A nanobody against an aphid A10/ejaculatory bulb-specific protein

The target is insect odorant-binding protein A10/ejaculatory bulb-specific protein 3 from the aphid Cinara cedri. The site spans several helices and neighbouring loops, mixing charged side chains with nonpolar patches. The binder is a 116-residue nanobody, numbered sequentially rather than by an antibody scheme. All structures and binding outcomes here are computed, and none is measured.

Target sequence: MNSSIALALFCLLSMHFGCPTAKPATDNDEEIKDVKEYLKRFDNLDVDQILSSDRLLDSHIKCYLNTAPCIPIARDLKRALPIVASNGCKDCNDIQIKNIKKALAYVKTKRAPEWTQMVALYDPTGTNLSKFLTD

Starting nanobody: QVQLQESGGGLVQAGGSLRLSCVASGRISSDYKAVWFRQAPGKERKFVAAISTRGPDLAESVKGRFTISRDNAKNTVHLQMNSLKPEDTAVYYCHSYDFEKFVEYWGKGTQVTVSS

Predicted starting complex, target first:
């Protein structure tokens, strides 16, 4: 269990009122009721910034694999993986589709063992993400 | 809201067997994927086994000793653990993902302790 109260130290005096705490990996998430609205949070995502930093990419991948806590943007992206895997990003705009394809292709080629684990976790058929990348 | 509950943990001697169960307390879509993770004290959580419509996936460290199966009618996933070793000692967590609602679910864990 991860507790906001035990982590009140994250809310030190200068920034601490209303300070968000990292949600523990074992907490259940709230249902996404409107996928298109949810995806708008990625409209300004800089995929190249994430992919170009080994440290930042490692942080994201460990979050997706449930082996380390998530920073907020990684948590949001983690939730998007099965959406893409389930419906081919039918609710995405063209920029989001381009960015998602770039990121997934990079991970598949440069982090193949981790790619396999991500598919096992988030791809309902095991083949949808691969098909998305070839289309 | 779906809740996952693990059971079947306990104390067992090395070489013994345990069967873990994870029961979902609500309807999960037929497309869901079930996963077992484990976490020893002070260690990172590690993947153990998953089962999906494509069949099982097992971590290398447990292949040949563990099997995973699913009973969709009962919303239950089982992890059969044979030839247990002290290094298998951990809290075992059930994890599931609902691909219709785009929600993940975690159980609270069940302790497995393997004595030498």
């Amino acid at each position: 269990m991860n507790s906001s109260i035990a982590l009140a130290l994250f809310c030190l005096l200068s920034m601490h009122f209303g300070c968000p705490t990292a949600k523990p990996a074992t907490d259940n998430d709230e249902e996404i009721k409107d996928v298109k609205e949810y995806l708008k949070r990625f409209d300004n995502l800089d995929v190249d910034q994430i992919l170009s930093s080994d440290r930042l990419l490692d942080s994201h991948i460990k979050c997706y694999l449930n082996t380390a806590p998530c920073i907020p943007i990684a948590r949001d992206l983690k939730r998007a993986l099965p959406i893409v895997a389930s419906n081919g990003c039918k609710d995405c705009n063209d920029i989001q589709i381009k960015n998602i394809k770039k990121a997934l292709a990079y991970v598949k080629t440069k982090r193949a063992p981790e790619w396999t684990q991500m598919v096992a976790l988030y791809d309902p058929t095991g083949t949808n993400l691969s098909k998305f990348l070839t289309d | 809201q779906v809740q996952l509950q693990e059971s079947g943990g306990g104390l067992v001697q090395a070489g013994g067997s345990l069967r873990l169960s994870c029961v979902a307390s609500g309807r999960i879509s037929s497309d869901y994927k079930a996963v077992w993770f484990r976490q020893a004290p002070g260690k990172e959580r590690k993947f153990v086994a998953a089962i999906s419509t494509r069949g099982p996936d097992l971590a290398e460290s447990v292949k040949g000793r563990f099997t995973i199966s699913r009973d969709n009618a009962k919303n239950t996933v089982h992890l059969q653990m044979n030839s247990l070793k002290p290094e298998d000692t951990a809290v075992y967590y059930c994890h599931s993902y609902d691909f219709e609602k785009f929600v993940e679910y975690w159980g609270k864990g069940t302790q497995v302790t393997v004595s030498s």

Each variant is compared with the parent, the best design so far. Mutations always refer to the nanobody.

The Lys33Phe and Glu104Tyr variant is predicted to be a weaker binder, and it finds no reliable pose. In the parent, CDR1 Lys33 hydrogen-bonds to the backbone of target Ala120, while CDR3 Glu104 forms a salt bridge with target Lys78, despite lying near the like-charged Asp29. Phenylalanine cannot donate that hydrogen bond and tyrosine lacks the charge, so either loss could matter.

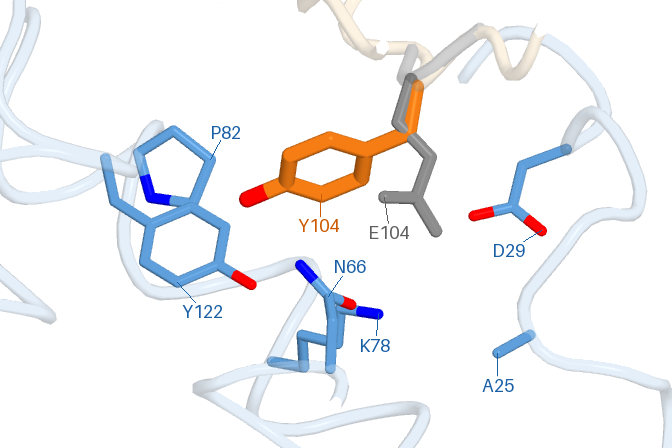
Glu104Tyr overlaid on the parent's pose near target Asp29 and Lys78, with the old side chain gray, the new one orange and target residues blue. Dashes in these pictures mark polar contacts in a single prediction; the text follows the consensus of the predictions, so the two can differ.

With Val35Met and Phe99Val, the modelled binder holds the target far less firmly and has no dependable placement. Its Val35, in CDR1, had only grazed target Leu121, whereas CDR3 Phe99 lay against target Pro82, Tyr122 and Pro124. Losing that ring is a plausible cause, though this pair cannot establish it.

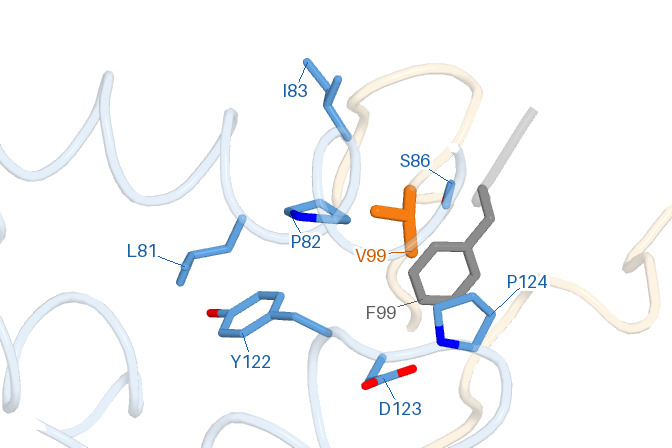
Phe99Val overlaid on the parent's pose beside target Pro82, Tyr122 and Pro124.

Asp57Tyr is roughly neutral for predicted affinity. The CDR2 aspartate hardly reaches target Ala120, while tyrosine rests on target Thr116 and Gln117. Elsewhere, binder Lys101 leaves target Glu31 and binder Phe102 loses its backbone hydrogen bond to target Arg79, perhaps cancelling the gain. The parent stays.

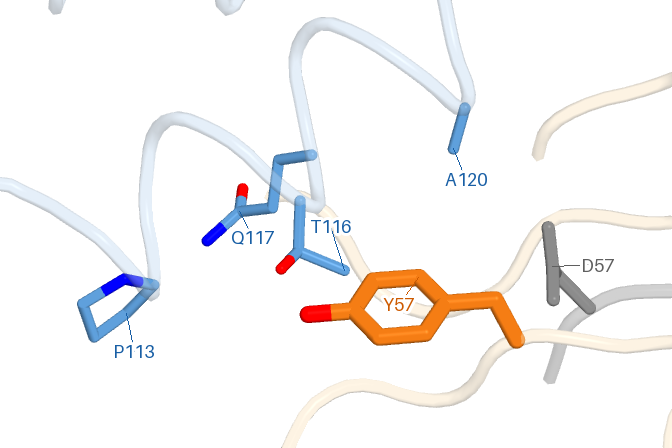
Asp57Tyr beside target Thr116, Gln117 and Ala120.

Under Phe102Val, computed affinity falls sharply and the pose becomes uncertain. This CDR3 phenylalanine covers target Pro82, Ile83 and Ser86, and its backbone hydrogen-bonds to Arg79. Valine keeps the backbone groups but is probably too short to span that helical surface.

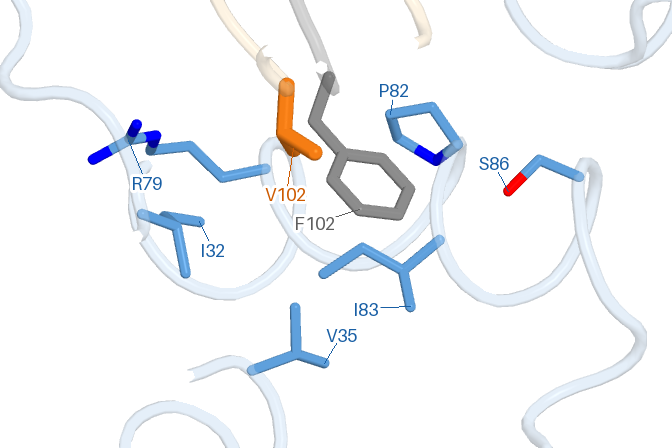
Phe102Val near target Arg79, Pro82, Ile83 and Ser86.

The predicted effect of Val35Thr with Phe99Met is much weaker binding, again without a settled pose. Threonine puts a hydroxyl near target Leu121, and methionine offers target Pro82, Tyr122 and Pro124 a flexible chain in place of a flat ring. Either could be responsible.

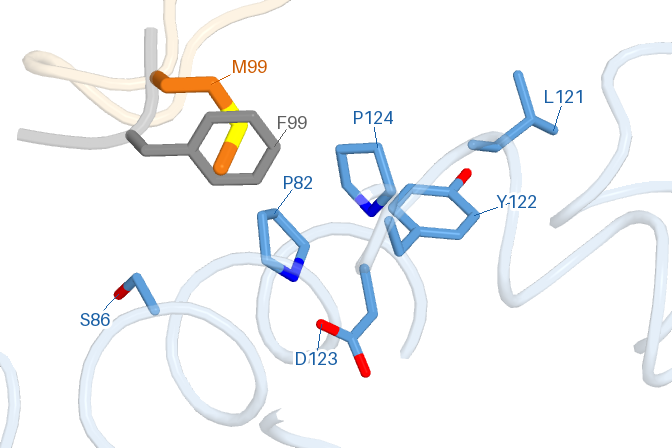
Phe99Met among target Pro82, Tyr122 and Pro124.

The binder with Asp57Phe about matches the parent in the model and is not kept. The ring meets target Thr116, Gln117 and Ala120, but the same Lys101 and Phe102 contacts disappear as with tyrosine. The tyrosine hydroxyl therefore seems unimportant to that trade.

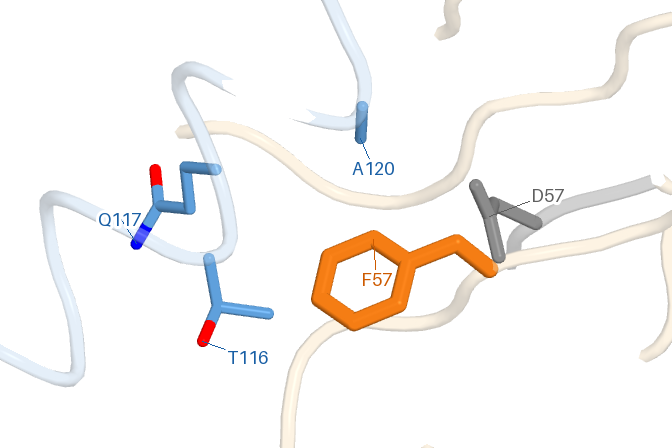
Asp57Phe beside target Thr116, Gln117 and Ala120.

The Asp57Gly and Glu104His variant is modelled as a far weaker binder, with no clear pose. Glycine removes little direct contact but may loosen CDR2, and histidine cannot supply a negative charge to target Lys78. Both variants lacking Glu104 fare poorly, which points to the salt bridge without isolating it.

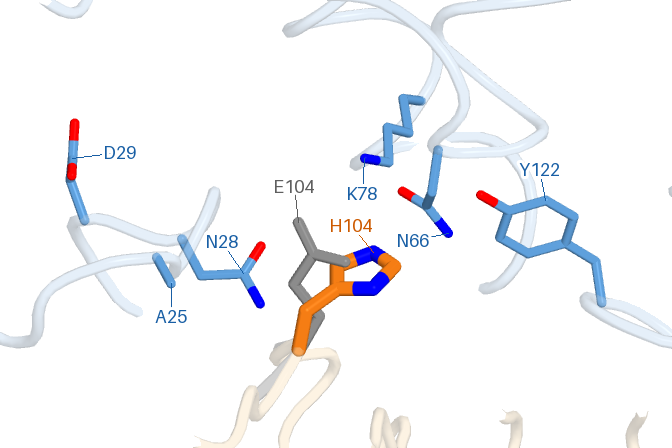
Glu104His near target Asp29, Asn66 and Lys78.

With Thr53Ile and Lys101Asn, the predicted hold is much looser and the placement unreliable. CDR2 Thr53 had no consistent target contact, while CDR3 Lys101 lay along target Glu31. Asparagine is shorter and uncharged, perhaps a poor match for that acidic stretch, but the isoleucine could also disturb its own loop.

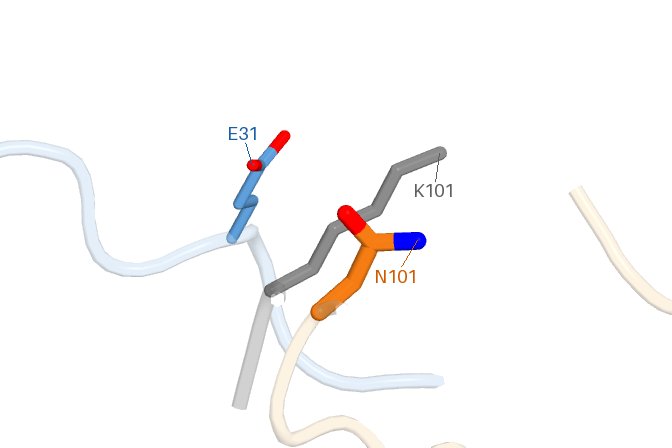
Lys101Asn beside target Glu31.

Phe99Val alone greatly reduces predicted affinity and leaves no trustworthy pose. Removing the ring from target Pro82, Tyr122 and Pro124 is thus enough for a large loss, without any change at binder position 35. Prolines pack well against aromatic faces, which valine cannot provide.

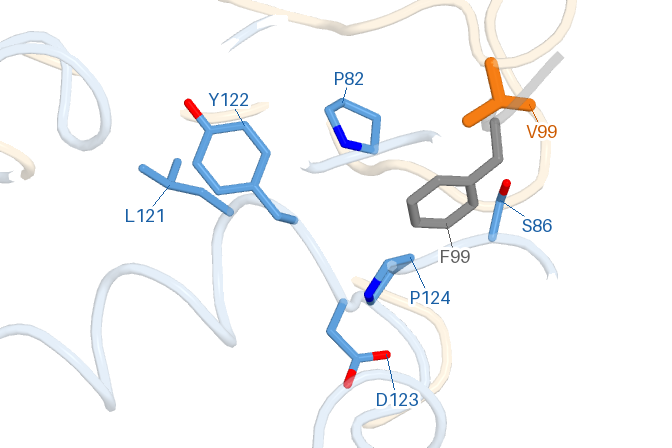
Phe99Val among target Pro82, Tyr122 and Pro124.

Under Tyr97Trp, computed affinity rises sharply. In CDR3, tyrosine touched only target Pro82, whereas tryptophan also reaches Lys78, Arg79 and Tyr122. Its larger ring appears to fill the space between the helices, where the long stems of lysine and arginine offer packing surface. Binder Lys101 gains a backbone-to-backbone hydrogen bond with target Ile32, although binder Phe102 slips off target Ser86. This variant becomes the parent.

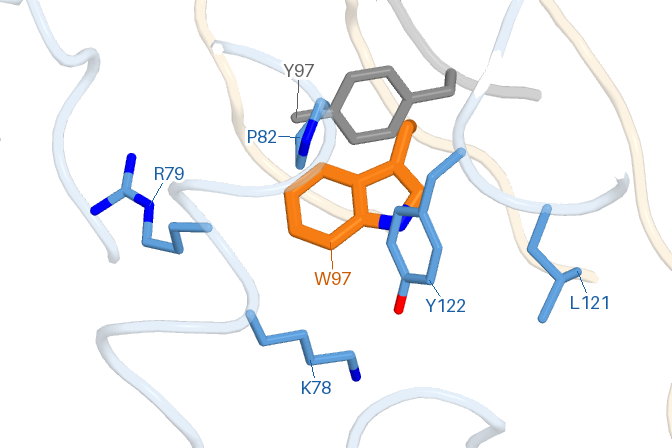
Tyr97Trp among target Lys78, Arg79, Pro82 and Tyr122.

The expected effect of Phe102Leu with Tyr105Asp is far weaker binding, and no modelled pose is convincing. In this parent, Phe102 sits against target Ile32, Val35, Pro82 and Ile83, while nearby binder Tyr105 makes no lasting target contact. Leucine may underfill the nonpolar patch, as valine seemed to, though the added charge could also unsettle CDR3.

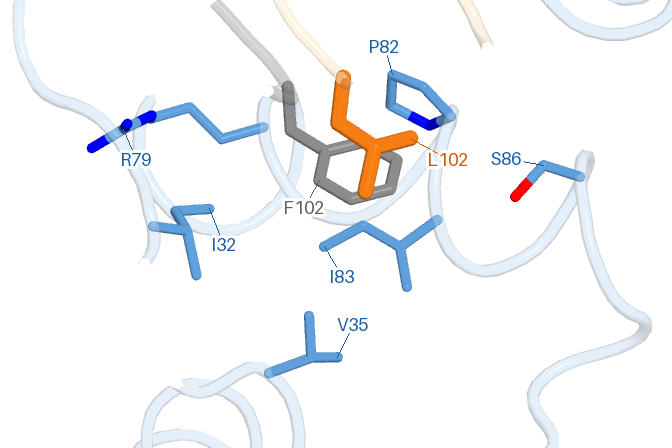
Phe102Leu among target Ile32, Val35, Pro82 and Ile83.

The binder with Gly55Arg and Asp57Tyr is predicted to outbind the parent. CDR2 position 55 makes no stable target contact before or after, while position 57 goes from none to resting on target Val119 and Ala120. Binder Phe47 and Ala50 also close onto Ala120, and binder Ser52 meets target Thr125, although binder Arg54 loses a hydrogen bond to the Thr125 backbone. Asp57Tyr was neutral earlier, so the gain may depend on Arg55, on the Trp97 background, or on both. The pair is carried forward.

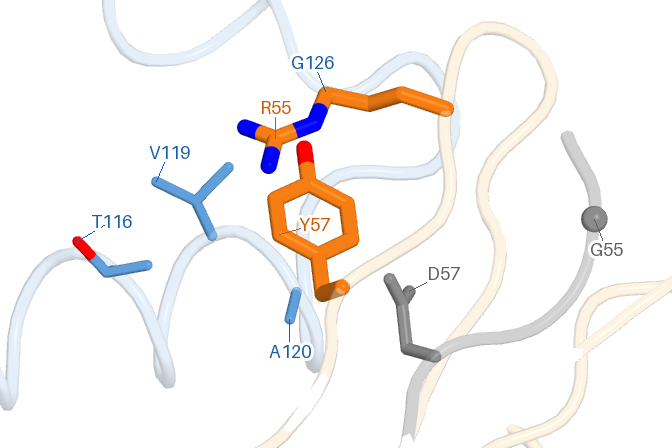
Asp57Tyr and Gly55Arg with target Thr116, Val119, Ala120 and Gly126.

The Thr53Ile and Tyr57His variant comes out as a weaker binder in the model. The backbone hydrogen bond that Thr53 now makes with target Pro124 disappears, and the smaller, more polar histidine keeps target Ala120 but loses Val119. The new Phe47, Ala50 and Ser52 contacts go too, suggesting that CDR2 sits less snugly because of one mutation or both.

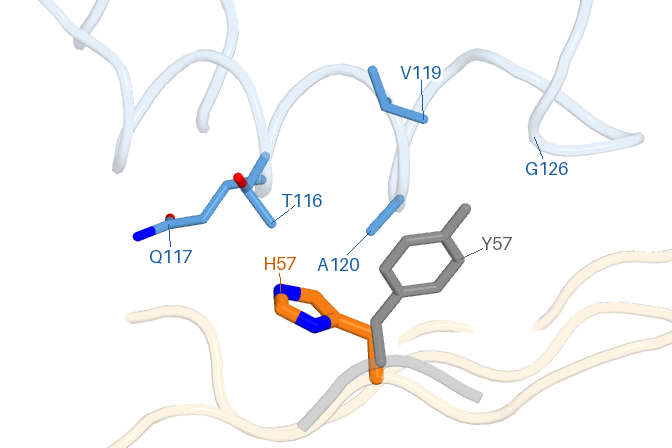
Tyr57His near target Val119 and Ala120.

With Lys33Gly, the binder is expected to hold the target less firmly. The hydrogen bond to the target Ala120 backbone is gone, and glycine only brushes target Pro124. Binder Ser52 shifts from target Thr125 to pack and hydrogen-bond with Pro124, while binder Thr53 loses its own bond there. The lysine seems to help anchor this region, consistent with the earlier variant carrying Phe33.

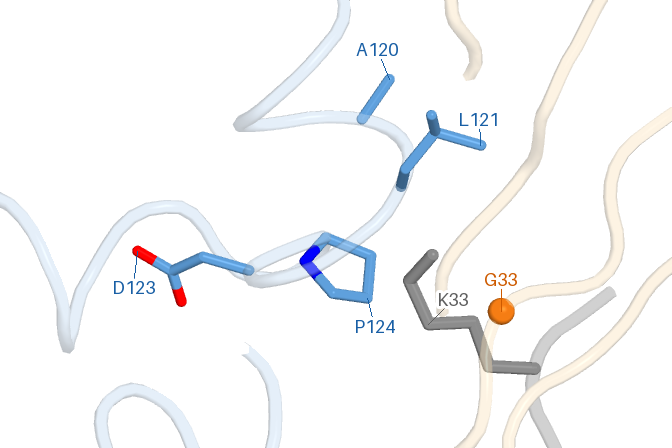
Lys33Gly near target Ala120 and Pro124.

Arg54Thr together with Lys101Arg enhances predicted affinity. In CDR2, arginine merely leaned on target Thr125, whereas threonine hydrogen-bonds to its backbone. Arg101 preserves the lysine's positive charge, its packing on target Glu31 and its backbone bond with Ile32. The new hydrogen bond is a possible explanation, but neither mutation is tested alone. Both enter the parent.

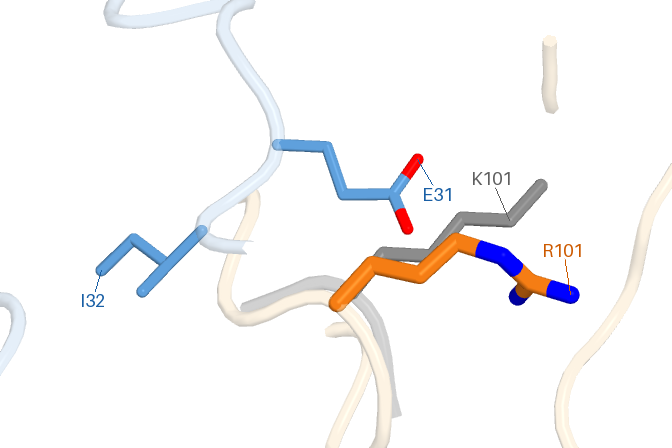
Lys101Arg beside target Glu31 and Ile32.

Under Val35Ile, computed affinity drops steeply. Both valine and isoleucine pack against target Leu121, so the contacts do not explain the result. The extra methyl group may crowd a tight spot.

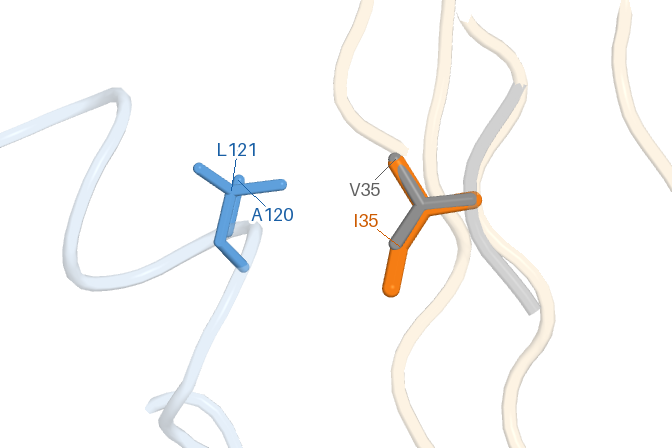
Val35Ile beside target Ala120 and Leu121.

The best design therefore carries Arg54Thr, Gly55Arg, Asp57Tyr, Tyr97Trp and Lys101Arg. It is predicted to bind far better than the starting nanobody, with a confidently modelled interface.

Final nanobody: QVQLQESGGGLVQAGGSLRLSCVASGRISSDYKAVWFRQAPGKERKFVAAISTTRPYLAESVKGRFTISRDNAKNTVHLQMNSLKPEDTAVYYCHSWDFERFVEYWGKGTQVTVSS

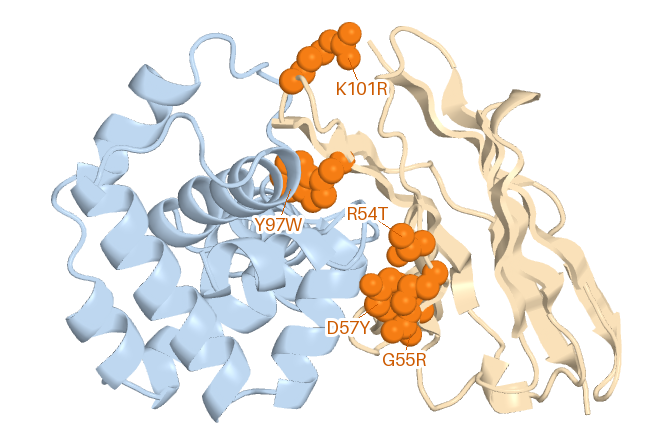
The final complex, with the target pale blue, the binder pale orange and side chains that differ from the start shown as orange spheres.

The predictions favor a binder that surrounds target Pro82 with large aromatic side chains from CDR3. Trp97 reaches target Lys78, Arg79 and Tyr122, Phe99 extends to Tyr122 and Pro124, and Phe102 covers Ile32, Val35 and Ile83. Beside this core, they favor keeping binder Glu104 opposite target Lys78 and a long positive side chain at 101 along target Glu31, though those positions change only in paired mutations.

Along target residues 119 to 125, the favored arrangement combines nonpolar packing with hydrogen bonds to the backbone. Binder Lys33 bonds to target Ala120, Thr53 to Pro124 and Thr54 to Thr125, while Tyr57 covers target Val119 and Ala120, a contact that accompanies a gain only alongside Arg55 and Trp97. Binder position 35 does best as valine against target Leu121. The models argue against nonaromatic side chains at 99 or 102, removing Lys33 or the charge at 104, and even a small enlargement at 35.